# Shaping a nanobody against a sea squirt BTB protein

A histidine sits on one helix of the target, a BTB domain-containing protein from Ciona intestinalis, with acidic residues on one side and leucines and a tyrosine on the other. A nanobody meeting this surface has to suit both charged and oily neighbours. All structures and outcomes here are computed rather than measured, with changes in binding reflecting how a structure prediction model rates each variant's interface.

Target sequence: MASSKLLSCDGHFDFIMDMLVKQRNNREYCDVTLVAEGQKFPAHRAILAASSKYFHTMFSSQMKEKFEKEIRIKEVTKVAMKQVIAFIYTNKVLLSEENIDEVLHAASLMQVQDLLALVIQYLSDEISPMNCLHYRQLGILYSLNDLISECDRCIWENFDEVSAQEKFLDIDEVEIEKLISSDELVVESEEVVYECLVGWVKHDLETRKQYFPTLFKHLRLQYVEIDYLSKYIRK

Starting nanobody: QVQLVESGGGLVQAGDSLRLSCAASGRTSSSSILGWFRQAPGKERERVASIFWSSGFTDYADSVKGRFTISRDNAKRTLYLQMNTLKPEDTAVYYCAALSFPYKIYWGQGTQVTVSS

The predicted pose of the binder on its target:
Amino acid sequence: MASSKLLSCDGHFDFIMDMLVKQRNNREYCDVTLVAEGQKFPAHRAILAASSKYFHTMFSSQMKEKFEKEIRIKEVTKVAMKQVIAFIYTNKVLLSEENIDEVLHAASLMQVQDLLALVIQYLSDEISPMNCLHYRQLGILYSLNDLISECDRCIWENFDEVSAQEKFLDIDEVEIEKLISSDELVVESEEVVYECLVGWVKHDLETRKQYFPTLFKHLRLQYVEIDYLSKYIRK
Amino acid sequence: QVQLVESGGGLVQAGDSLRLSCAASGRTSSSSILGWFRQAPGKERERVASIFWSSGFTDYADSVKGRFTISRDNAKRTLYLQMNTLKPEDTAVYYCAALSFPYKIYWGQGTQVTVSS
């Protein structure tokens, strides 16, 4: 007992993963092939299952995928699958506006938690008036509450620019009420909020006209020109 | 293009169960995540449960874990929410939601669930 020592070797795990990358590239010891959009991705079941709860469940269940050599992964693009597998083997991912939606979806579906964390970090770091409506939608869908709050702050601070975007017209009545009722809303003119609401209602008048009285009540604290409202609604 | 129609809401007593249904029509083939949301009076709309349509993976809000179960019937294109052991704080309008390509969220009109003590 007094003569034993526990020793460790820095870099051993990195070495193992470097070798596994080389083995995958040479298709050595691969026991599964993932297929996304027709493209084949040879891989090692042990590595996939260790890094992804989705694959762990798949390989440990009574599902037929447990034993199949080729597994088609629906609704994941080949671009996203390449990034997910590269991340699993190398701990690195390249994120951009062009691939972020696809990679978020794939990381979420496959439950690759460390990748999902990097994707969320990217979204938070890159919020701008040009993308905050889009990132907000992603936050709602993937239940990223902190991202939603950060997007809302960007929207409130840049309302003139953001509310003029076509994507703003896609927001439903619950979400537009949240946005325009906030005390954090910063506008150069109260008429901007009013014109935004009128434009939003007119975009789908048959459905949205019923919401106008409720939404207008929030405007009464910030904007009072009733004759202006009547003019736009009647048109 | 996607229409979502909820049903199954109503007035029940605390401890009761309800099952909500959401029938999807239109072009939902690109939808990959569906879910249930709820909005109580004076509160923000919150997620209750979600499901990845193709894989069947589910996720739940902490407040409903163990009591609610989301499920799907691919043949009927229908999403379900089984709500057991209902509490007064579950009172809300429940909305069905779906993501459709290109990344637009479609909402149902909602169904009222009221739980009296």

Residues are numbered sequentially along each chain, without an antibody numbering scheme. That histidine is His105, and in the starting model it meets the nanobody's Ile33 and Phe52, from the binding loops CDR1 and CDR2. CDR3 reaches the target's Gln137, Ile140 and Leu141, while the framework forms salt bridges with its Asp172, Glu175 and Lys178. Each trial is compared with the parent, meaning the best design so far.

1. What does Ser31Ile do in CDR1? It comes out behind in the prediction. The serine only grazes the target's Glu75, and with isoleucine the model cannot place the nanobody reliably. An oily side chain may be unwelcome at this polar edge, though so faint a contact explains little. Serine stays.

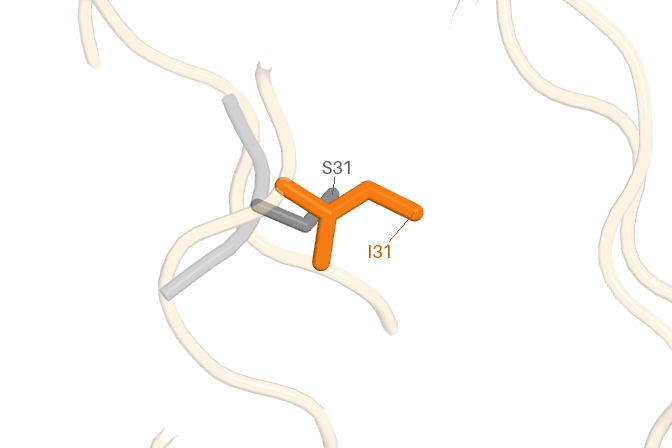
Ser31Ile, with the old side chain gray and the new one orange; target residues, blue in close-ups, are too distant to appear here. These views use one predicted model apiece and draw its polar contacts as dashes; only those that persist from model to model count as bonds in the text.

2. How does Phe52Asn fare in CDR2? It brings a large predicted loss and is dropped. The phenylalanine lies against the target's His105, Ser108 and Leu109, whereas the variant has no dependable placement. A small polar amide probably cannot cover the surface that the ring does.

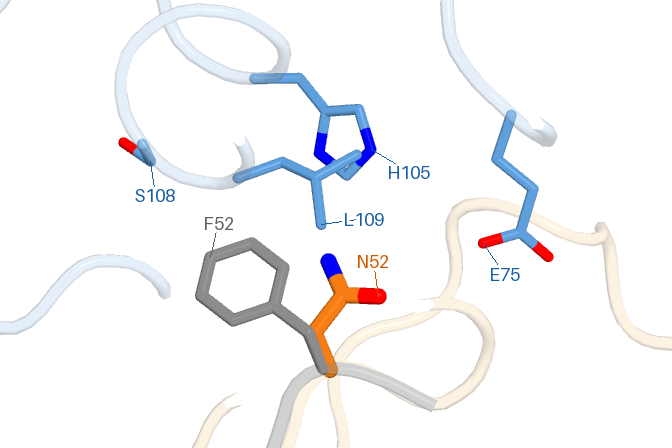
Phe52Asn, overlaid on the parent's pose, with target Glu75, His105, Ser108 and Leu109.

3. What happens when CDR1 takes Ser31Ile, Ser32Arg and Ile33Ala together? The modelled interface deteriorates sharply, and the parent stands. Both serines make only glancing contacts, but Ile33 nestles against the target's His105, Leu141 and Tyr142. Alanine could leave a hollow there, although the variant's position is uncertain and the blame cannot be apportioned.

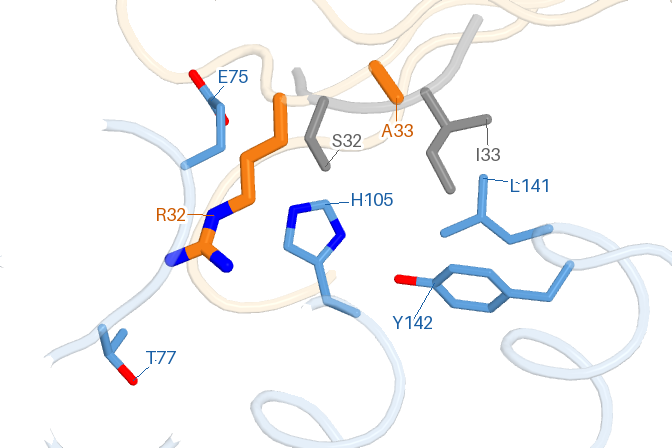
Ser32Arg and Ile33Ala near target Glu75, His105, Leu141 and Tyr142.

4. Does Tyr103Asn in CDR3 make a difference? The prediction is about level, so tyrosine is retained. Its contact with the target's Asp101 gives way to a light touch between the asparagine and the target's Gln137. In this parent, the ring apparently contributes little overall.

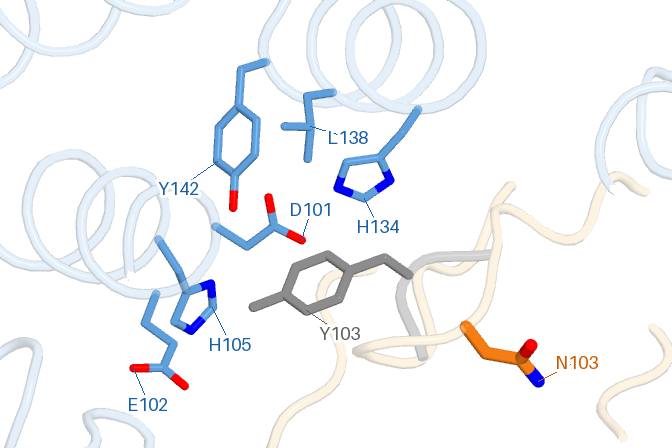
Tyr103Asn among target residues including Asp101, His105 and His134.

5. What comes of pairing Ser31Asp in CDR1 with Ile105Leu in CDR3? The result is a predicted gain, and both enter the parent. Leucine keeps isoleucine's contacts with the target's Gln137 and Ile140, adds Leu141, and forms a backbone hydrogen bond to Gln137. Asp31 gives up serine's faint contact and finds no lasting partner, while neighbouring Ser32 settles against the target's His105. Leucine's different branching may fit this helix better, but neither substitution is tested alone.

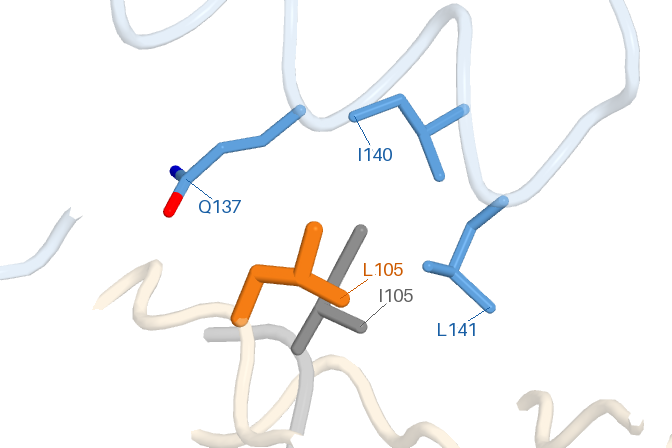
Ile105Leu beside target Gln137, Ile140 and Leu141.

6. Where do Leu34Phe in CDR1 and Phe52Gln and Ser54His in CDR2 leave the design? It falls far behind in the prediction, and none is kept. In the parent, Leu34 skims the target's Leu141, Ser54 meets its Glu75, and Phe52 covers its His105, Ser108, Leu109 and Tyr142. The variant cannot be positioned with confidence. Losing the ring echoes trial 2, though the two enlarged side chains may also matter.

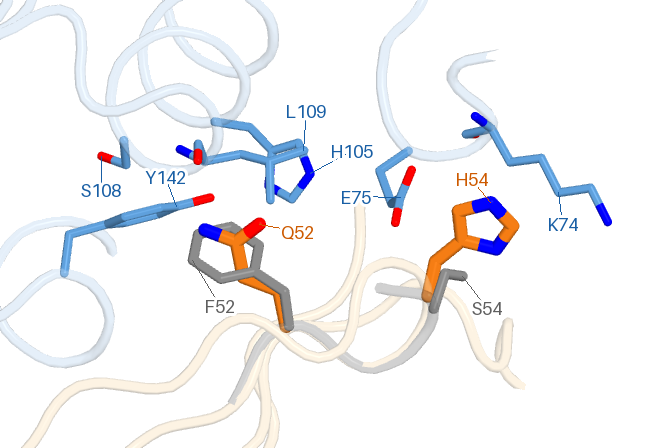
Phe52Gln and Ser54His, overlaid on the parent's pose, near target Glu75, His105, Leu109 and Tyr142.

7. What about Ser54Ile alone in CDR2? The predicted loss is large, so serine remains. It sits against the target's Glu75, and with isoleucine no trustworthy arrangement emerges. A small hydroxyl-bearing residue is a natural neighbour for a carboxylate, which a branched hydrocarbon may crowd and shield from water.

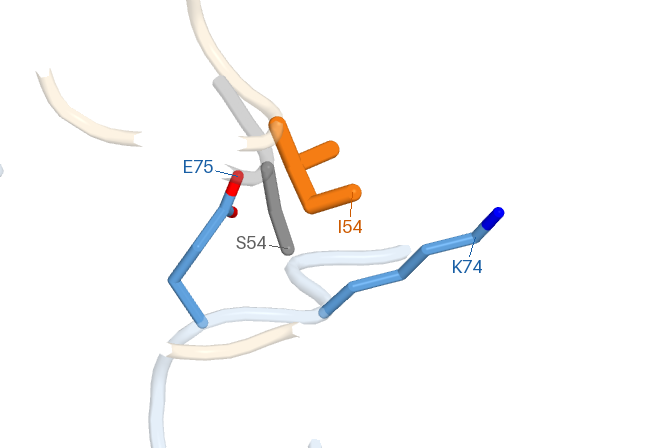
Ser54Ile beside target Lys74 and Glu75.

8. How does the design respond to Leu34Met in CDR1 with Ser55Ala and Phe57Ile in CDR2? The modelled interface improves, and all three carry forward. Position 57 trades the target's Gln111 for its Tyr54, a plausible hydrophobic partner for isoleucine. Met34 still only brushes target Leu141, and Ala55 lightly touches target Glu75 as well as Leu109. Elsewhere, framework Tyr95 gains target Val174, while Ser32 loses target His105. No single substitution can claim the credit.

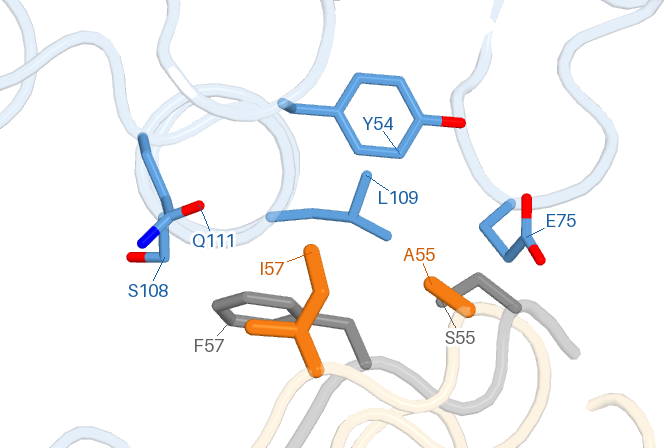
Ser55Ala and Phe57Ile near target Tyr54, Glu75, Leu109 and Gln111.

9. What follows from Ser54Lys in CDR2 plus Lys104Asp in CDR3? The pair comes out far behind in the prediction and is discarded. The parent's Lys104 forms a salt bridge with the target's Asp170, so aspartate would probably be repelled. Lysine may also be too long for Ser54's place beside target Glu75, despite its complementary charge. With no reliable model of the variant, either cause remains possible.

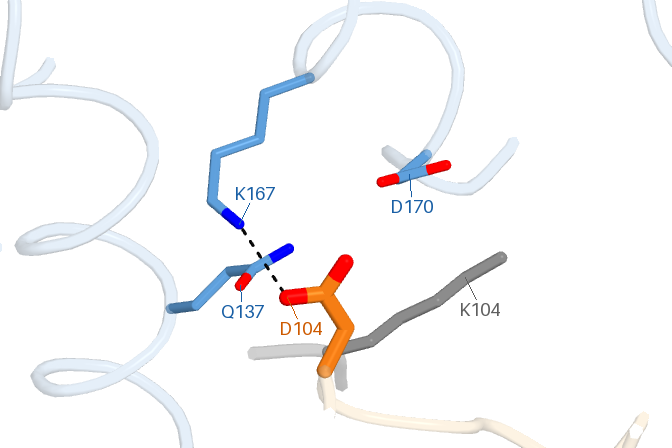
Lys104Asp with target Gln137, Lys167 and Asp170.

10. What is the effect of Ser32Lys in CDR1? It comes out ahead in the prediction and joins the parent. The serine has no consistent partner by now, whereas lysine reaches the target's His105. Its longer side chain seems to span a gap, apparently outweighing the loss of a backbone hydrogen bond from the nanobody's Tyr103 to target Lys167.

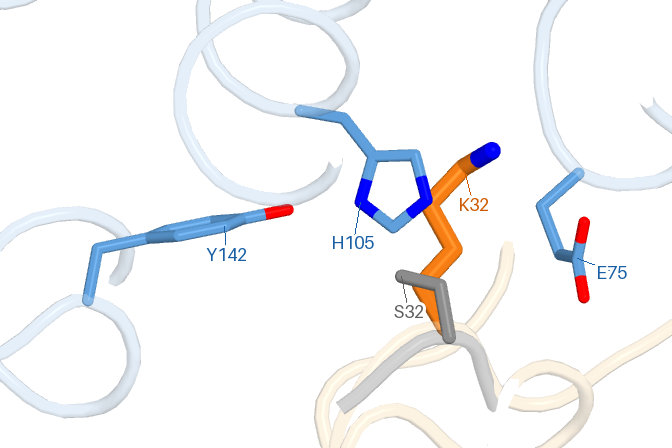
Ser32Lys with target Glu75, His105 and Tyr142.

11. How does Tyr103Arg play out in CDR3? The modelled interface deteriorates badly, and tyrosine stays. Arginine keeps the contacts with the target's Asp101 and His134, adding a salt bridge to the former and hydrogen bonds to the latter and to Glu97's backbone. Its own backbone bond moves from target Gln137 to Lys167. Meanwhile, the nanobody's Leu105 loses its bond to Gln137, and Phe52 loses target Tyr142. The new polar links may come at the price of disturbing the surrounding fit.

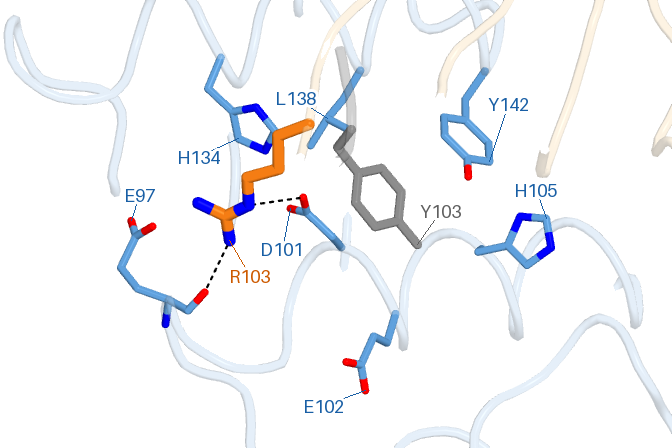
Tyr103Arg near target Glu97, Asp101, His134 and Tyr142.

12. What do Lys32Tyr and Gly35Met bring to CDR1? They bring a large predicted loss, leaving the parent unchanged. Lys32 rests on the target's His105 and Gly35 lies just within reach of its Leu141, but the variant's contacts are unresolved. Methionine may lack room where there was no side chain, or tyrosine may be a poor stand-in for lysine.

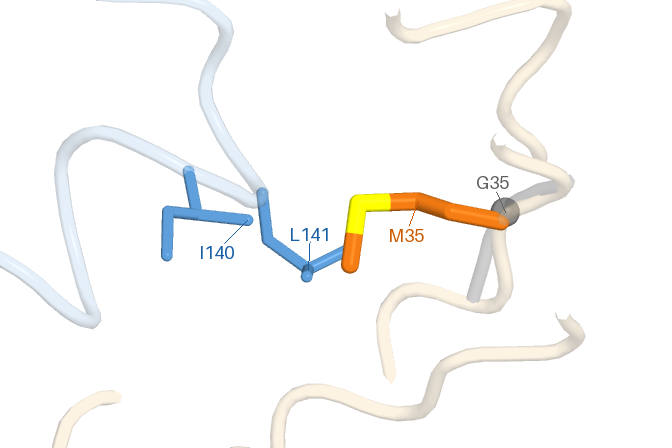
Gly35Met, overlaid on the parent's pose, with target Ile140 and Leu141.

13. How do Tyr103Phe and Leu105Gln fare together in CDR3? They land well behind in the prediction, a large loss, and are set aside. In the parent, Tyr103 contacts the target's Asp101 and His134, while Leu105 lies along its Gln137, Ile140 and Leu141. The variant finds no convincing orientation. Polar glutamine on that largely oily patch is a plausible cause.

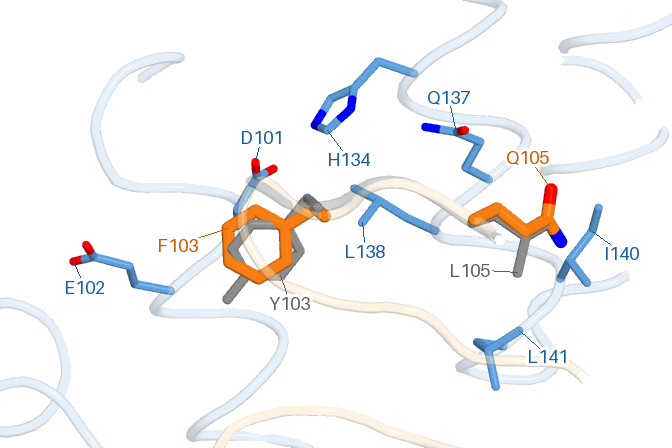
Tyr103Phe and Leu105Gln, overlaid on the parent's pose, near target Asp101, Gln137, Ile140 and Leu141.

14. And how do Pro102Lys and Tyr103Phe fare in the same loop? The modelled interface improves, and both are adopted. Phe103 keeps the target's Asp101 but exchanges His134 and the backbone bond to Gln137 for Glu102, His105 and Leu138. The nanobody's Lys32 also gains a salt bridge to target Glu102. Neither proline nor lysine at binder position 102 holds a steady contact. Removing the proline may free the loop, and removing the hydroxyl may let the ring resettle. The result also casts suspicion on Leu105Gln in trial 13.

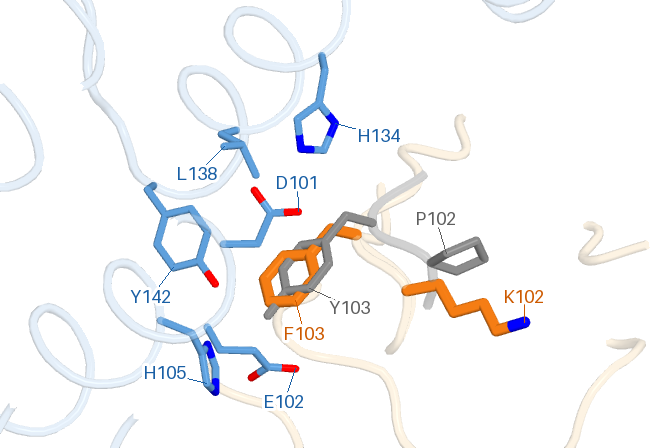
Pro102Lys and Tyr103Phe near target Asp101, Glu102, His105 and Leu138.

15. What does Phe101Pro do in CDR3? The prediction is essentially unchanged, and the parent keeps phenylalanine. Either residue only grazes the target's Glu102, which may be why such different side chains perform alike.

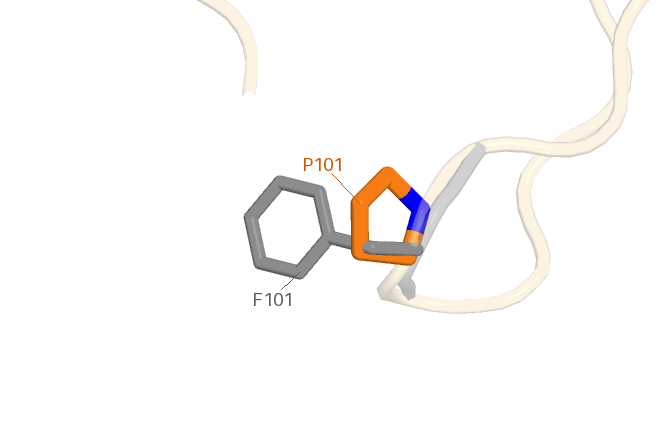
Phe101Pro, with no target residue near enough to be drawn.

16. What happens with Phe52Leu in CDR2 alongside Phe103Leu and Leu105Tyr in CDR3? The predicted loss is steep, and all three are rejected. Both parent rings contact the target's His105, and the nanobody's Leu105 fits against target Gln137, Ile140 and Leu141. The variant's placement is too doubtful to interpret. Shrinking two side chains while enlarging a third may spoil the match in shape, even though all remain largely hydrophobic.

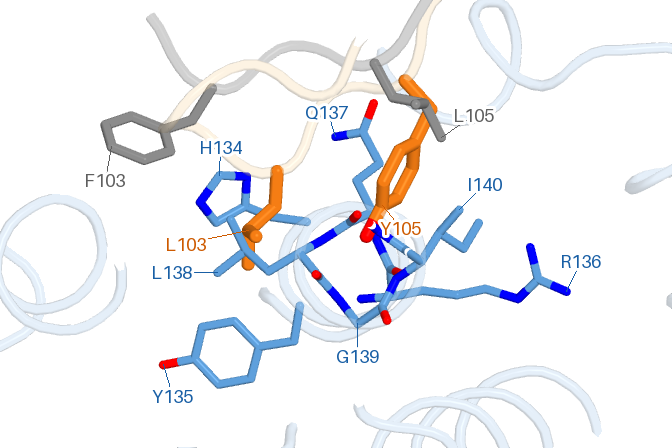
Phe103Leu and Leu105Tyr, overlaid on the parent's pose, with target His134 through Leu141.

17. Where do Ala55Ile in CDR2 and Phe103Trp in CDR3 lead? The variant comes out far behind in the prediction, so the parent holds. Ala55 now sits against the target's Glu75, and Phe103 among its Asp101, Glu102, His105 and Leu138. Either larger replacement could overfill its space, but the model offers no firm arrangement to show which.

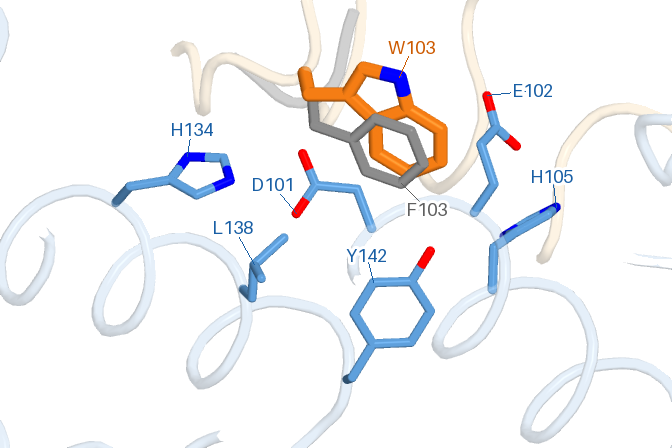
Phe103Trp, overlaid on the parent's pose, near target Asp101, Glu102, His105 and Leu138.

The best design overall is the one from trial 14, far ahead of the start in the prediction and with a confidently modelled interface. It carries Ser31Asp, Ser32Lys, Leu34Met, Ser55Ala, Phe57Ile, Pro102Lys, Tyr103Phe and Ile105Leu.

Final nanobody: QVQLVESGGGLVQAGDSLRLSCAASGRTSSDKIMGWFRQAPGKERERVASIFWSAGITDYADSVKGRFTISRDNAKRTLYLQMNTLKPEDTAVYYCAALSFKFKLYWGQGTQVTVSS

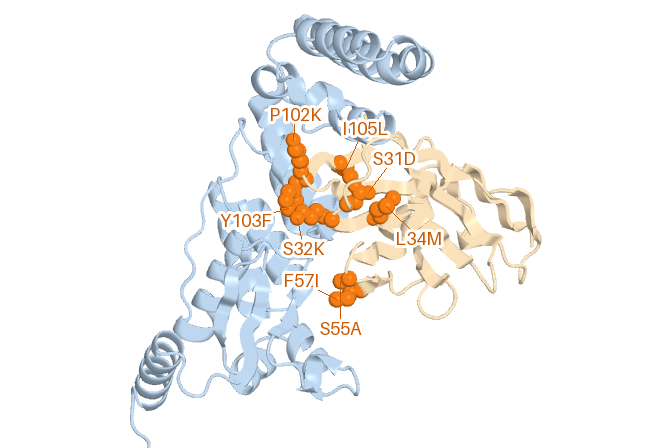
The final complex, with the target pale blue, the nanobody pale orange and side chains that differ from the start as orange spheres.

The predictions favor a binder that surrounds the target's His105 with phenylalanines at 52 and 103 and a lysine at 32, which also reaches target Glu102. For the target's Ile140, Leu141 and Tyr142, they favor a hydrophobic cover, supplied here by Ile33, Phe37, Leu99, Leu105 and Trp107. Small residues at binder positions 54 and 55 appear to suit target Glu75, with Ile57 resting on the target's Tyr54. Opposite charges complete the modelled interface: binder Lys104 with target Asp170, Arg45 with Asp172 and Glu175, and Glu44 with Lys178. The roles of the framework and Leu99 rest on modelled contacts alone.

The predictions disfavor a small polar residue at 52, isoleucine at 31 or 54, and arginine at 103, despite its extra bonds. Less certainly, because the substitutions come in groups, they also argue against trimming Ile33, enlarging Gly35, Ala55 or Phe103, reversing the charge at 104, and putting glutamine or tyrosine at 105.